# Editing a minibinder against an M23 family metallopeptidase

The target is an M23 family metallopeptidase from the Terrabacteria group.

Target sequence, possibly one domain of the protein: MVKEIVIHPVYDHAYYCFEHPEGQLTSLGDAVGVDCVIHKFVDGWMRAYKGDGTQNEDWYGWGADVLAPFDGIVADIYVNPTTNKPGHFEQSRASAIHFTHNCDETHVLYAHIMDVCVEKGEQVKAGQVVAKVGNNGFSRHPHLHIGAWRNNVPLQVRFDLSLMGKQFSAYGEGRYYK

Starting binder sequence: MKLREITKLELSFRYKGHKVDVSIRRNKETGIVTVFLRYRGQRFYVPVDEDEELKDVILNALHIYELVRRFR

Co-folded model of the target and the binder:
Amino acid sequence: MVKEIVIHPVYDHAYYCFEHPEGQLTSLGDAVGVDCVIHKFVDGWMRAYKGDGTQNEDWYGWGADVLAPFDGIVADIYVNPTTNKPGHFEQSRASAIHFTHNCDETHVLYAHIMDVCVEKGEQVKAGQVVAKVGNNGFSRHPHLHIGAWRNNVPLQVRFDLSLMGKQFSAYGEGRYYK
Amino acid sequence: MKLREITKLELSFRYKGHKVDVSIRRNKETGIVTVFLRYRGQRFYVPVDEDEELKDVILNALHIYELVRRFR
Repeated sequence: MVKEIVIHPVYDHAYYCFEHPEGQLTSLGDAVGVDCVIHKFVDGWMRAYKGDGTQNEDWYGWGADVLAPFDGIVADIYVNPTTNKPGHFEQSRASAIHFTHNCDETHVLYAHIMDVCVEKGEQVKAGQVVAKVGNNGFSRHPHLHIGAWRNNVPLQVRFDLSLMGKQFSAYGEGRYYK
Repeated sequence: MKLREITKLELSFRYKGHKVDVSIRRNKETGIVTVFLRYRGQRFYVPVDEDEELKDVILNALHIYELVRRFR
């Protein structure tokens, strides 16, 4: 059974998550991962994009702030300067930040980002803005991909629901809109 | 039925010709419920407020899956 890690919410906005089953992405270097897509309530429905979604700017997550997963260190950064159009992709390395947690050899990788605003070796706090959501590499739409592992064993990503609850309370009415 | 009224859930049904499996995981301290779905071979989930109606959450999660799947 795949072990879990709980991290800080990656957005200050509502999102849903697509899980990758163990082994699905092994050819890409991922064993387990999750894709986090921002959504918004529009006319009573949860939507990921306005219009037909064929432009990155149609996606509510495009350019949204990405938040650090825990108190830790930026171990590495890779920048892919290209940007895909929705529905298309390149089989190339995505822009990514690699985080390490100090005490337990835990690693988290964020991918498909842009506008990275931290540096290799920098200490970060959980919830600190580190980048924006982009669309590059092996990605067909704006989203954040997350991989996690400890001692080379993949971890299933979960999010701190207590912190999410505080965010929901800030929106009022029991719904998480902005 | 609001999610706050549900202690445990294991639900299966068909949607557009495919099986849907639904379960929940609750955080009692914050009133946040994570609704997990498996549909068309994809596992996905959404954290939501416990004041949400179960049916609405399920239908909206399936709706956004279909919107996003068009690009995946």

Every structure here, and every gain, loss or tie, is computed rather than measured.

## The binder's strands and the helix beside them

In which direction do the binder edits Arg25Lys and Phe36Val push predicted binding? Sharply downward, so the starting design remains the current lead. Arg25, on strand 2, forms a salt bridge with target Glu4, while Phe36, on strand 3, rests against target Arg158. Neither shorter replacement keeps a steady contact, even though lysine preserves the charge.

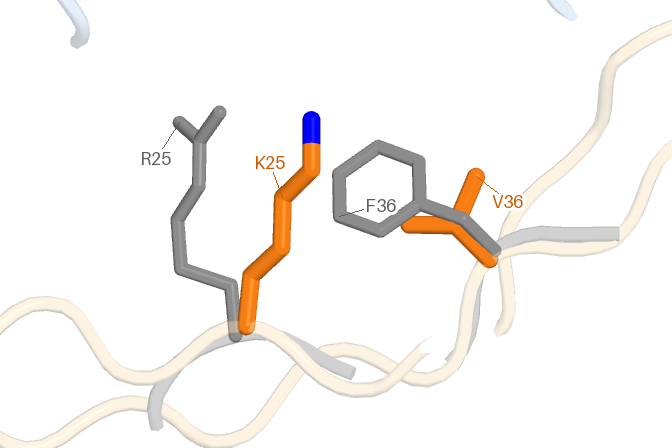
Arg25Lys and Phe36Val, with the old binder laid onto the new pose, old side chains gray and new ones orange; target residues, blue in other close-ups, are too distant to draw. The close-ups each come from a single predicted structure, whose polar contacts are dashed; only those that persist from model to model count as bonds in the text.

What is predicted for complex formation with Arg43Met and Glu52Asp? It is strongly disfavoured. On strand 4, Met43 keeps the backbone hydrogen bond to target Glu19 but cannot replace arginine's salt bridge to it. In a binder loop, the shorter Asp52 loses the salt bridge to target Arg175, so either lost charge pair could contribute.

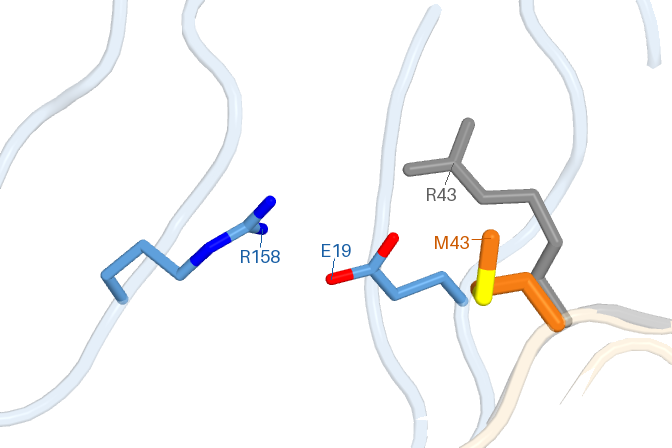
Arg43Met beside target Glu19 and Arg158.

What verdict describes the expected binding consequence of Ile32Leu with Phe71His? Decline, and a large one. Leu32, on strand 3, keeps isoleucine's contacts with target Leu161, Gly165 and Phe168. At the end of the binder's helix, however, His71 abandons the phenyl ring's site among target Tyr49, Trp59 and Pro86, making only a backbone hydrogen bond to target Arg140. Lost hydrophobic burial is a plausible cause, though binder Arg25 also loses its salt bridge.

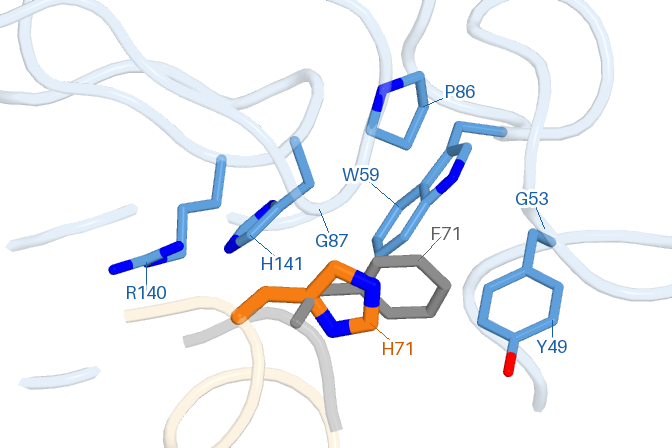
Phe71His with target Tyr49, Trp59, Pro86, Arg140 and His141.

Which way do Ile32Thr and Phe36Leu move modelled binding? Far downward. The smaller, polar Thr32 gives up isoleucine's contacts along the target helix and only grazes its Ser162. Leu36 has no steady partner, and the bridge from binder Arg25 to target Glu4 disappears again.

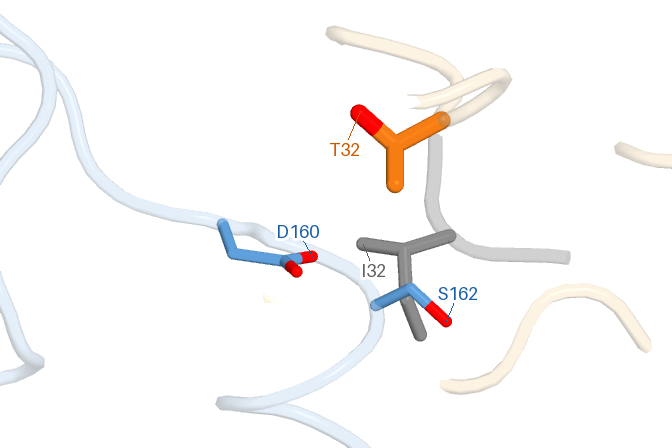
Ile32Thr near target Asp160 and Ser162, with the old binder laid onto the new pose.

How is complex formation expected to respond to Phe36Val and His63Lys? It is strongly disfavoured. In the current lead, Phe36 meets target Arg158, and His63, on the helix, lies against target Trp45. The variant removes both rings and cannot be placed reliably on the target, so there are no new contacts to explain the loss.

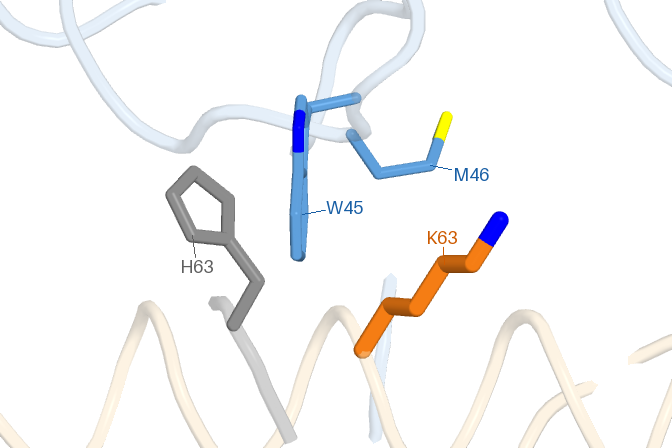
His63Lys beside target Trp45 and Met46.

What do Phe44Val and Tyr45Leu bring to predicted binding? Decline, by a wide margin. On strand 4, Val44 still touches target Phe18, and Leu45 retains the backbone pairing with target Cys17. Gone are tyrosine's packing against target Cys17, Glu19 and Phe159, its hydrogen bond to the backbone of target Val157, and binder Arg25's salt bridge. Strand pairing alone seems insufficient.

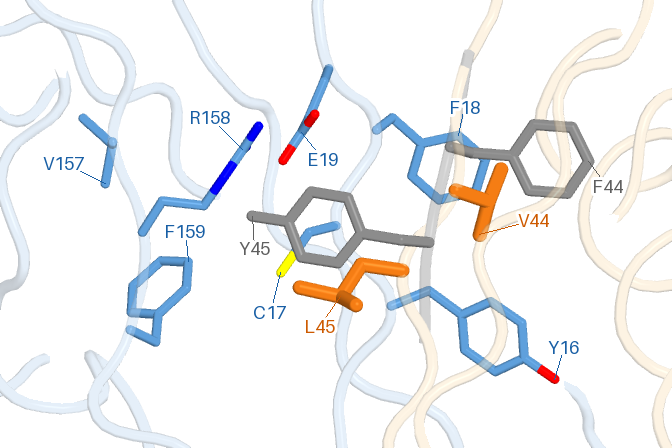
Phe44Val and Tyr45Leu with target Tyr16 to Glu19 and Val157 to Phe159.

Where do Ile32Thr and Glu52Met send computed binding? Downward. Thr32 holds on to target Leu161 but loses Gly165 and Phe168 on the same helix. Met52 trades the salt bridge with target Arg175 for contact with target Tyr176, and binder Tyr45 slips off target Phe159. The edits' separate shares are unknown.

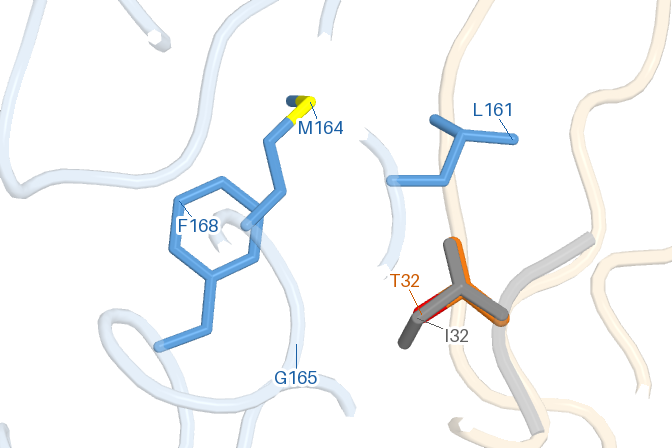
Ile32Thr facing target Leu161, Met164, Gly165 and Phe168.

What is the predicted effect of Phe44Ser and Tyr45Phe on complex formation? It is favoured, and this variant becomes the current lead, with both edits carried forward. Ser44 gains a hydrogen bond to target Tyr16 while still touching target Phe18. Phe45 loses tyrosine's bond to target Val157, but keeps the strand pairing and ring contacts and adds target Val34. This suggests the ring matters more than the hydroxyl, although either edit could supply the gain.

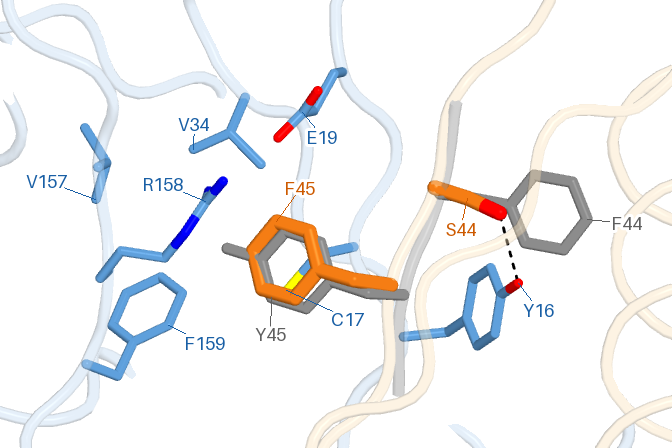
Phe44Ser and Tyr45Phe with target Tyr16, Cys17, Glu19, Val34 and Phe159.

## The helix face and its surroundings

Which word sums up the modelled binding effect of Ile64Phe with Phe71Trp? Improvement, and both edits join the current lead. Phe64 keeps isoleucine's contacts with target Tyr16, His39, Met46 and Ala48 and extends to target Phe18, Val37 and Arg47. Trp71 stays among target Tyr49, Trp59 and Pro86, adding a hydrogen bond to that tyrosine and contact with target Gly87. The larger side chains probably fill this aromatic-rich surface better, but neither is tested alone.

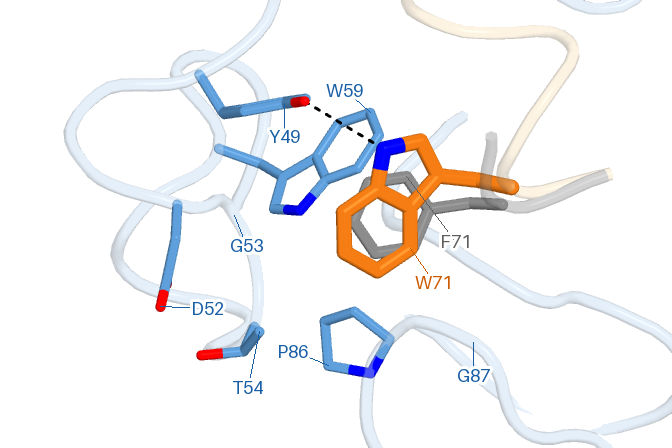
Phe71Trp among target Tyr49, Gly53, Trp59, Pro86 and Gly87.

In which direction do Asn27Asp and Pro47Asn push predicted binding? Nowhere much, and the current lead stands. Asp27, on strand 2, still touches target Leu161 but loses a hydrogen bond to target Ser162. Asn47, on strand 4, keeps proline's contacts with target Leu161 and Met164 and adds a backbone hydrogen bond to target Tyr177, so gains and losses may cancel.

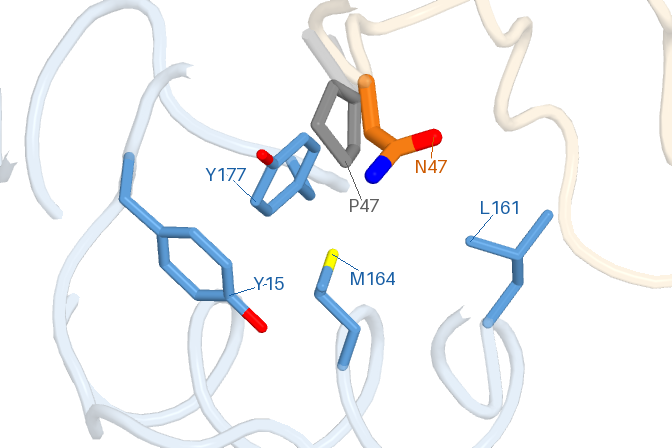
Pro47Asn with target Tyr15, Leu161, Met164 and Tyr177.

How is complex formation predicted to fare with Phe64Tyr and Val68Lys? It is disfavoured. Tyr64 loses target Val37, His39 and Arg47, while Lys68 keeps target Phe18 but loses target His141. An added hydroxyl and a charge probably sit poorly on this largely nonpolar helix face.

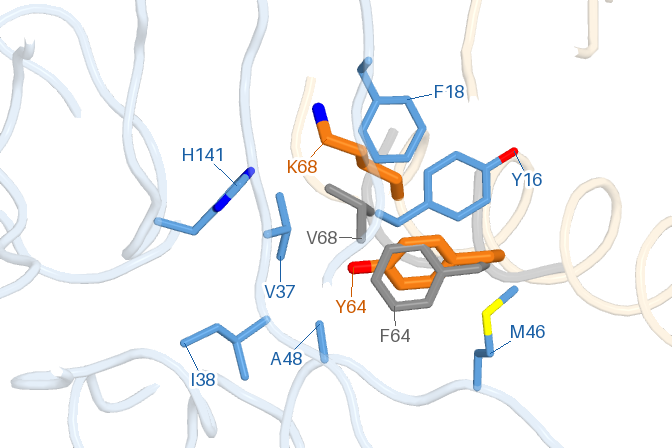
Phe64Tyr and Val68Lys with target Tyr16, Phe18, Val37, Met46 and His141.

What binding change is expected from Phe36Ile and Leu67Ile? None, or nearly so, and neither edit is kept. Ile67 retains target Tyr49 while letting go of target Arg47, and Ile36 no longer holds target Arg158. The ring at 36 thus looks dispensable here, which cautions against blaming its removal for the earlier losses.

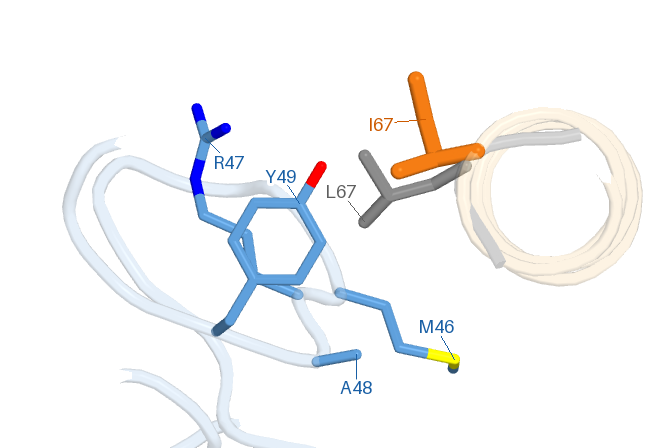
Leu67Ile beside target Met46, Arg47, Ala48 and Tyr49.

## Across the sheet and its loops

Which way do Thr34Met and Glu52Asp shift computed binding? It stays about level, so the current lead is unchanged. Met34, on strand 3, settles against target Leu161, which threonine only grazes, and Asp52 again loses the bridge to target Arg175. That makes Arg43Met the likelier culprit in the earlier pairing with Glu52Asp, although a new bridge from binder Arg38 to target Glu22 may compensate here.

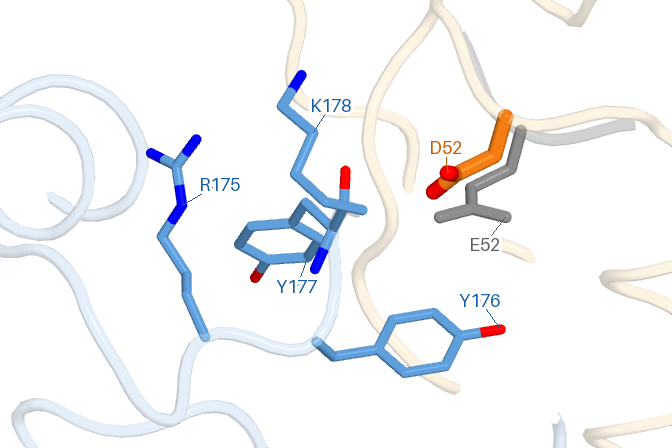
Glu52Asp near target Arg175, Tyr176, Tyr177 and Lys178.

What are Leu37Phe and Ala61Ser predicted to do to complex formation? They leave it essentially unaffected and are not retained. Binder residue 37 only brushes target Tyr16 with either side chain, and serine, small like alanine, preserves the contact from helix position 61 to that same tyrosine.

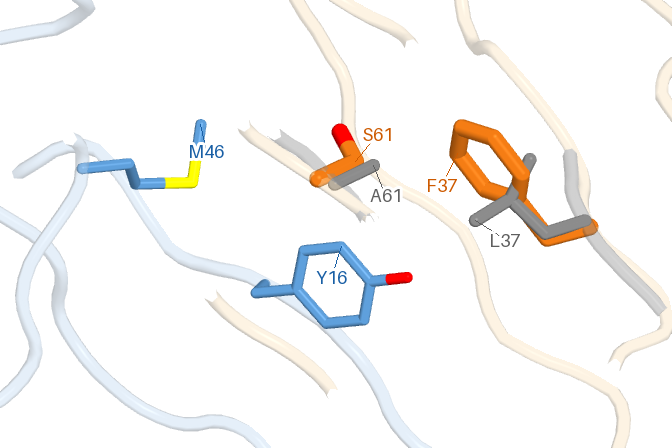
Leu37Phe and Ala61Ser near target Tyr16 and Met46.

What verdict fits the expected binding effect of Arg43Ala with Phe45Arg? Decline, and a steep one. No dependable bound arrangement emerges, so the explanation is inferred from the current lead. Alanine cannot form the salt bridge to target Glu19, and arginine puts a charge where a ring meets target Val34 and Phe159.

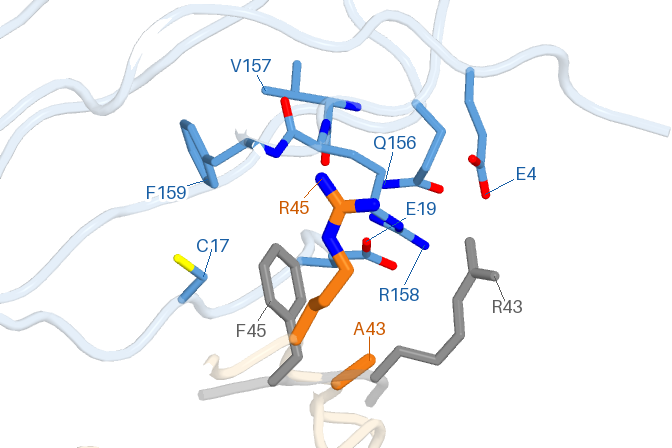
Arg43Ala and Phe45Arg laid onto the current lead's pose, with target Cys17, Glu19, Arg158 and Phe159.

Where do Arg25Trp and Ala61Lys take modelled binding? Far downward, again without a trustworthy placement on the target. Tryptophan, having no charge, cannot replace arginine's salt bridge with target Glu4. Lysine may also crowd target Tyr16, where the small alanine and serine both fit.

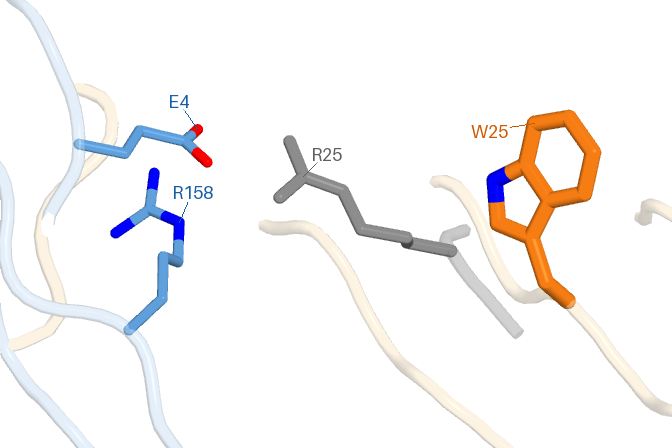
Arg25Trp laid onto the current lead's pose, beside target Glu4 and Arg158.

What is the prediction for complex formation with Glu29Ile and Pro47Gln? It is about unaffected, and neither edit is kept. In a binder loop, Ile29 loses glutamate's hydrogen bond to target Ser162. Gln47 keeps proline's contacts and adds packing and a backbone hydrogen bond with target Tyr177, perhaps offsetting the loss.

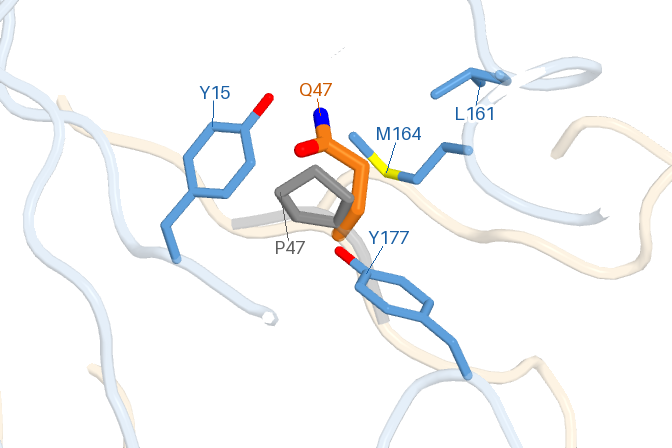
Pro47Gln with target Tyr15, Leu161, Met164 and Tyr177.

Which word describes the computed binding consequence of Arg25Glu and Tyr65Gly? Decline, which leaves the current lead in place. Glu25 carries the same charge as target Glu4, loses the salt bridge and finds no steady partner. Gly65 gives up most of tyrosine's contact with target Phe18 and may also loosen the binder's helix.

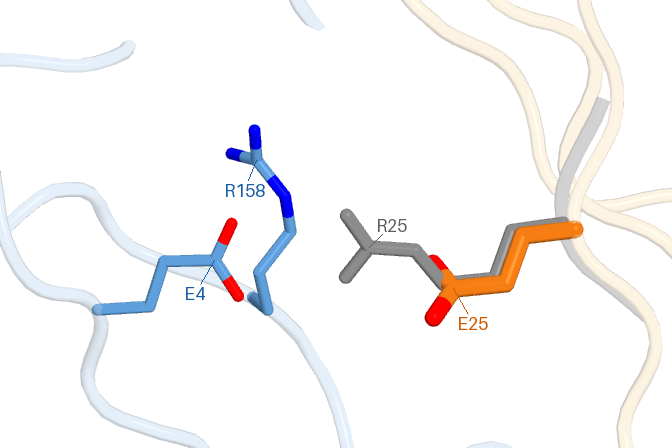
Arg25Glu beside target Glu4 and Arg158.

## What this target wants from a binder

The best design overall carries Phe44Ser, Tyr45Phe, Ile64Phe and Phe71Trp. It is predicted to bind far better than the start, with a confidently modelled interface.

Final binder sequence: MKLREITKLELSFRYKGHKVDVSIRRNKETGIVTVFLRYRGQRSFVPVDEDEELKDVILNALHFYELVRRWR

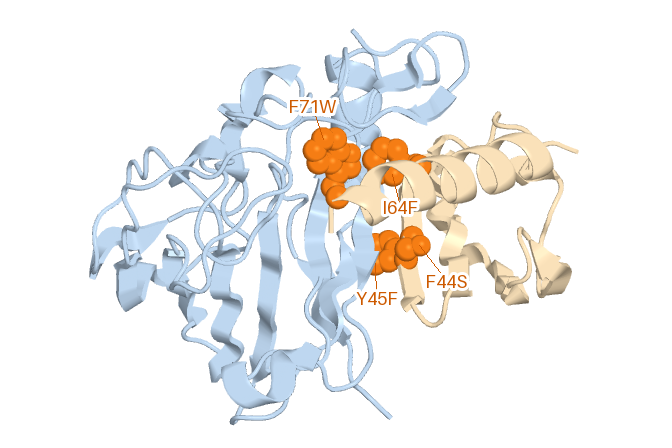
The final complex, with the target pale blue, the binder pale orange and side chains that differ from the start as orange spheres.

The predictions favour a binder strand paired with target Cys17 and Glu19, carrying arginine at 43, a small hydrogen-bonding serine at 44 and a phenyl ring at 45. On the helix they favour large aromatics, phenylalanine at 64 and tryptophan at 71, alongside nonpolar Val68 and a small residue at 61. Arg25 facing target Glu4 and Ile32 against the target helix also appear worth keeping, since every variant that replaces either is predicted to fare worse.

Binder positions 27, 29, 34, 36, 37, 47, 52 and 67 each tolerate at least one substitution. The predictions argue against replacing the arginines at 25 and 43, losing the ring at 45, or putting charged or more polar groups into the hydrophobic contacts at 64 and 68. Because all edits come in pairs, each single-position preference remains an inference.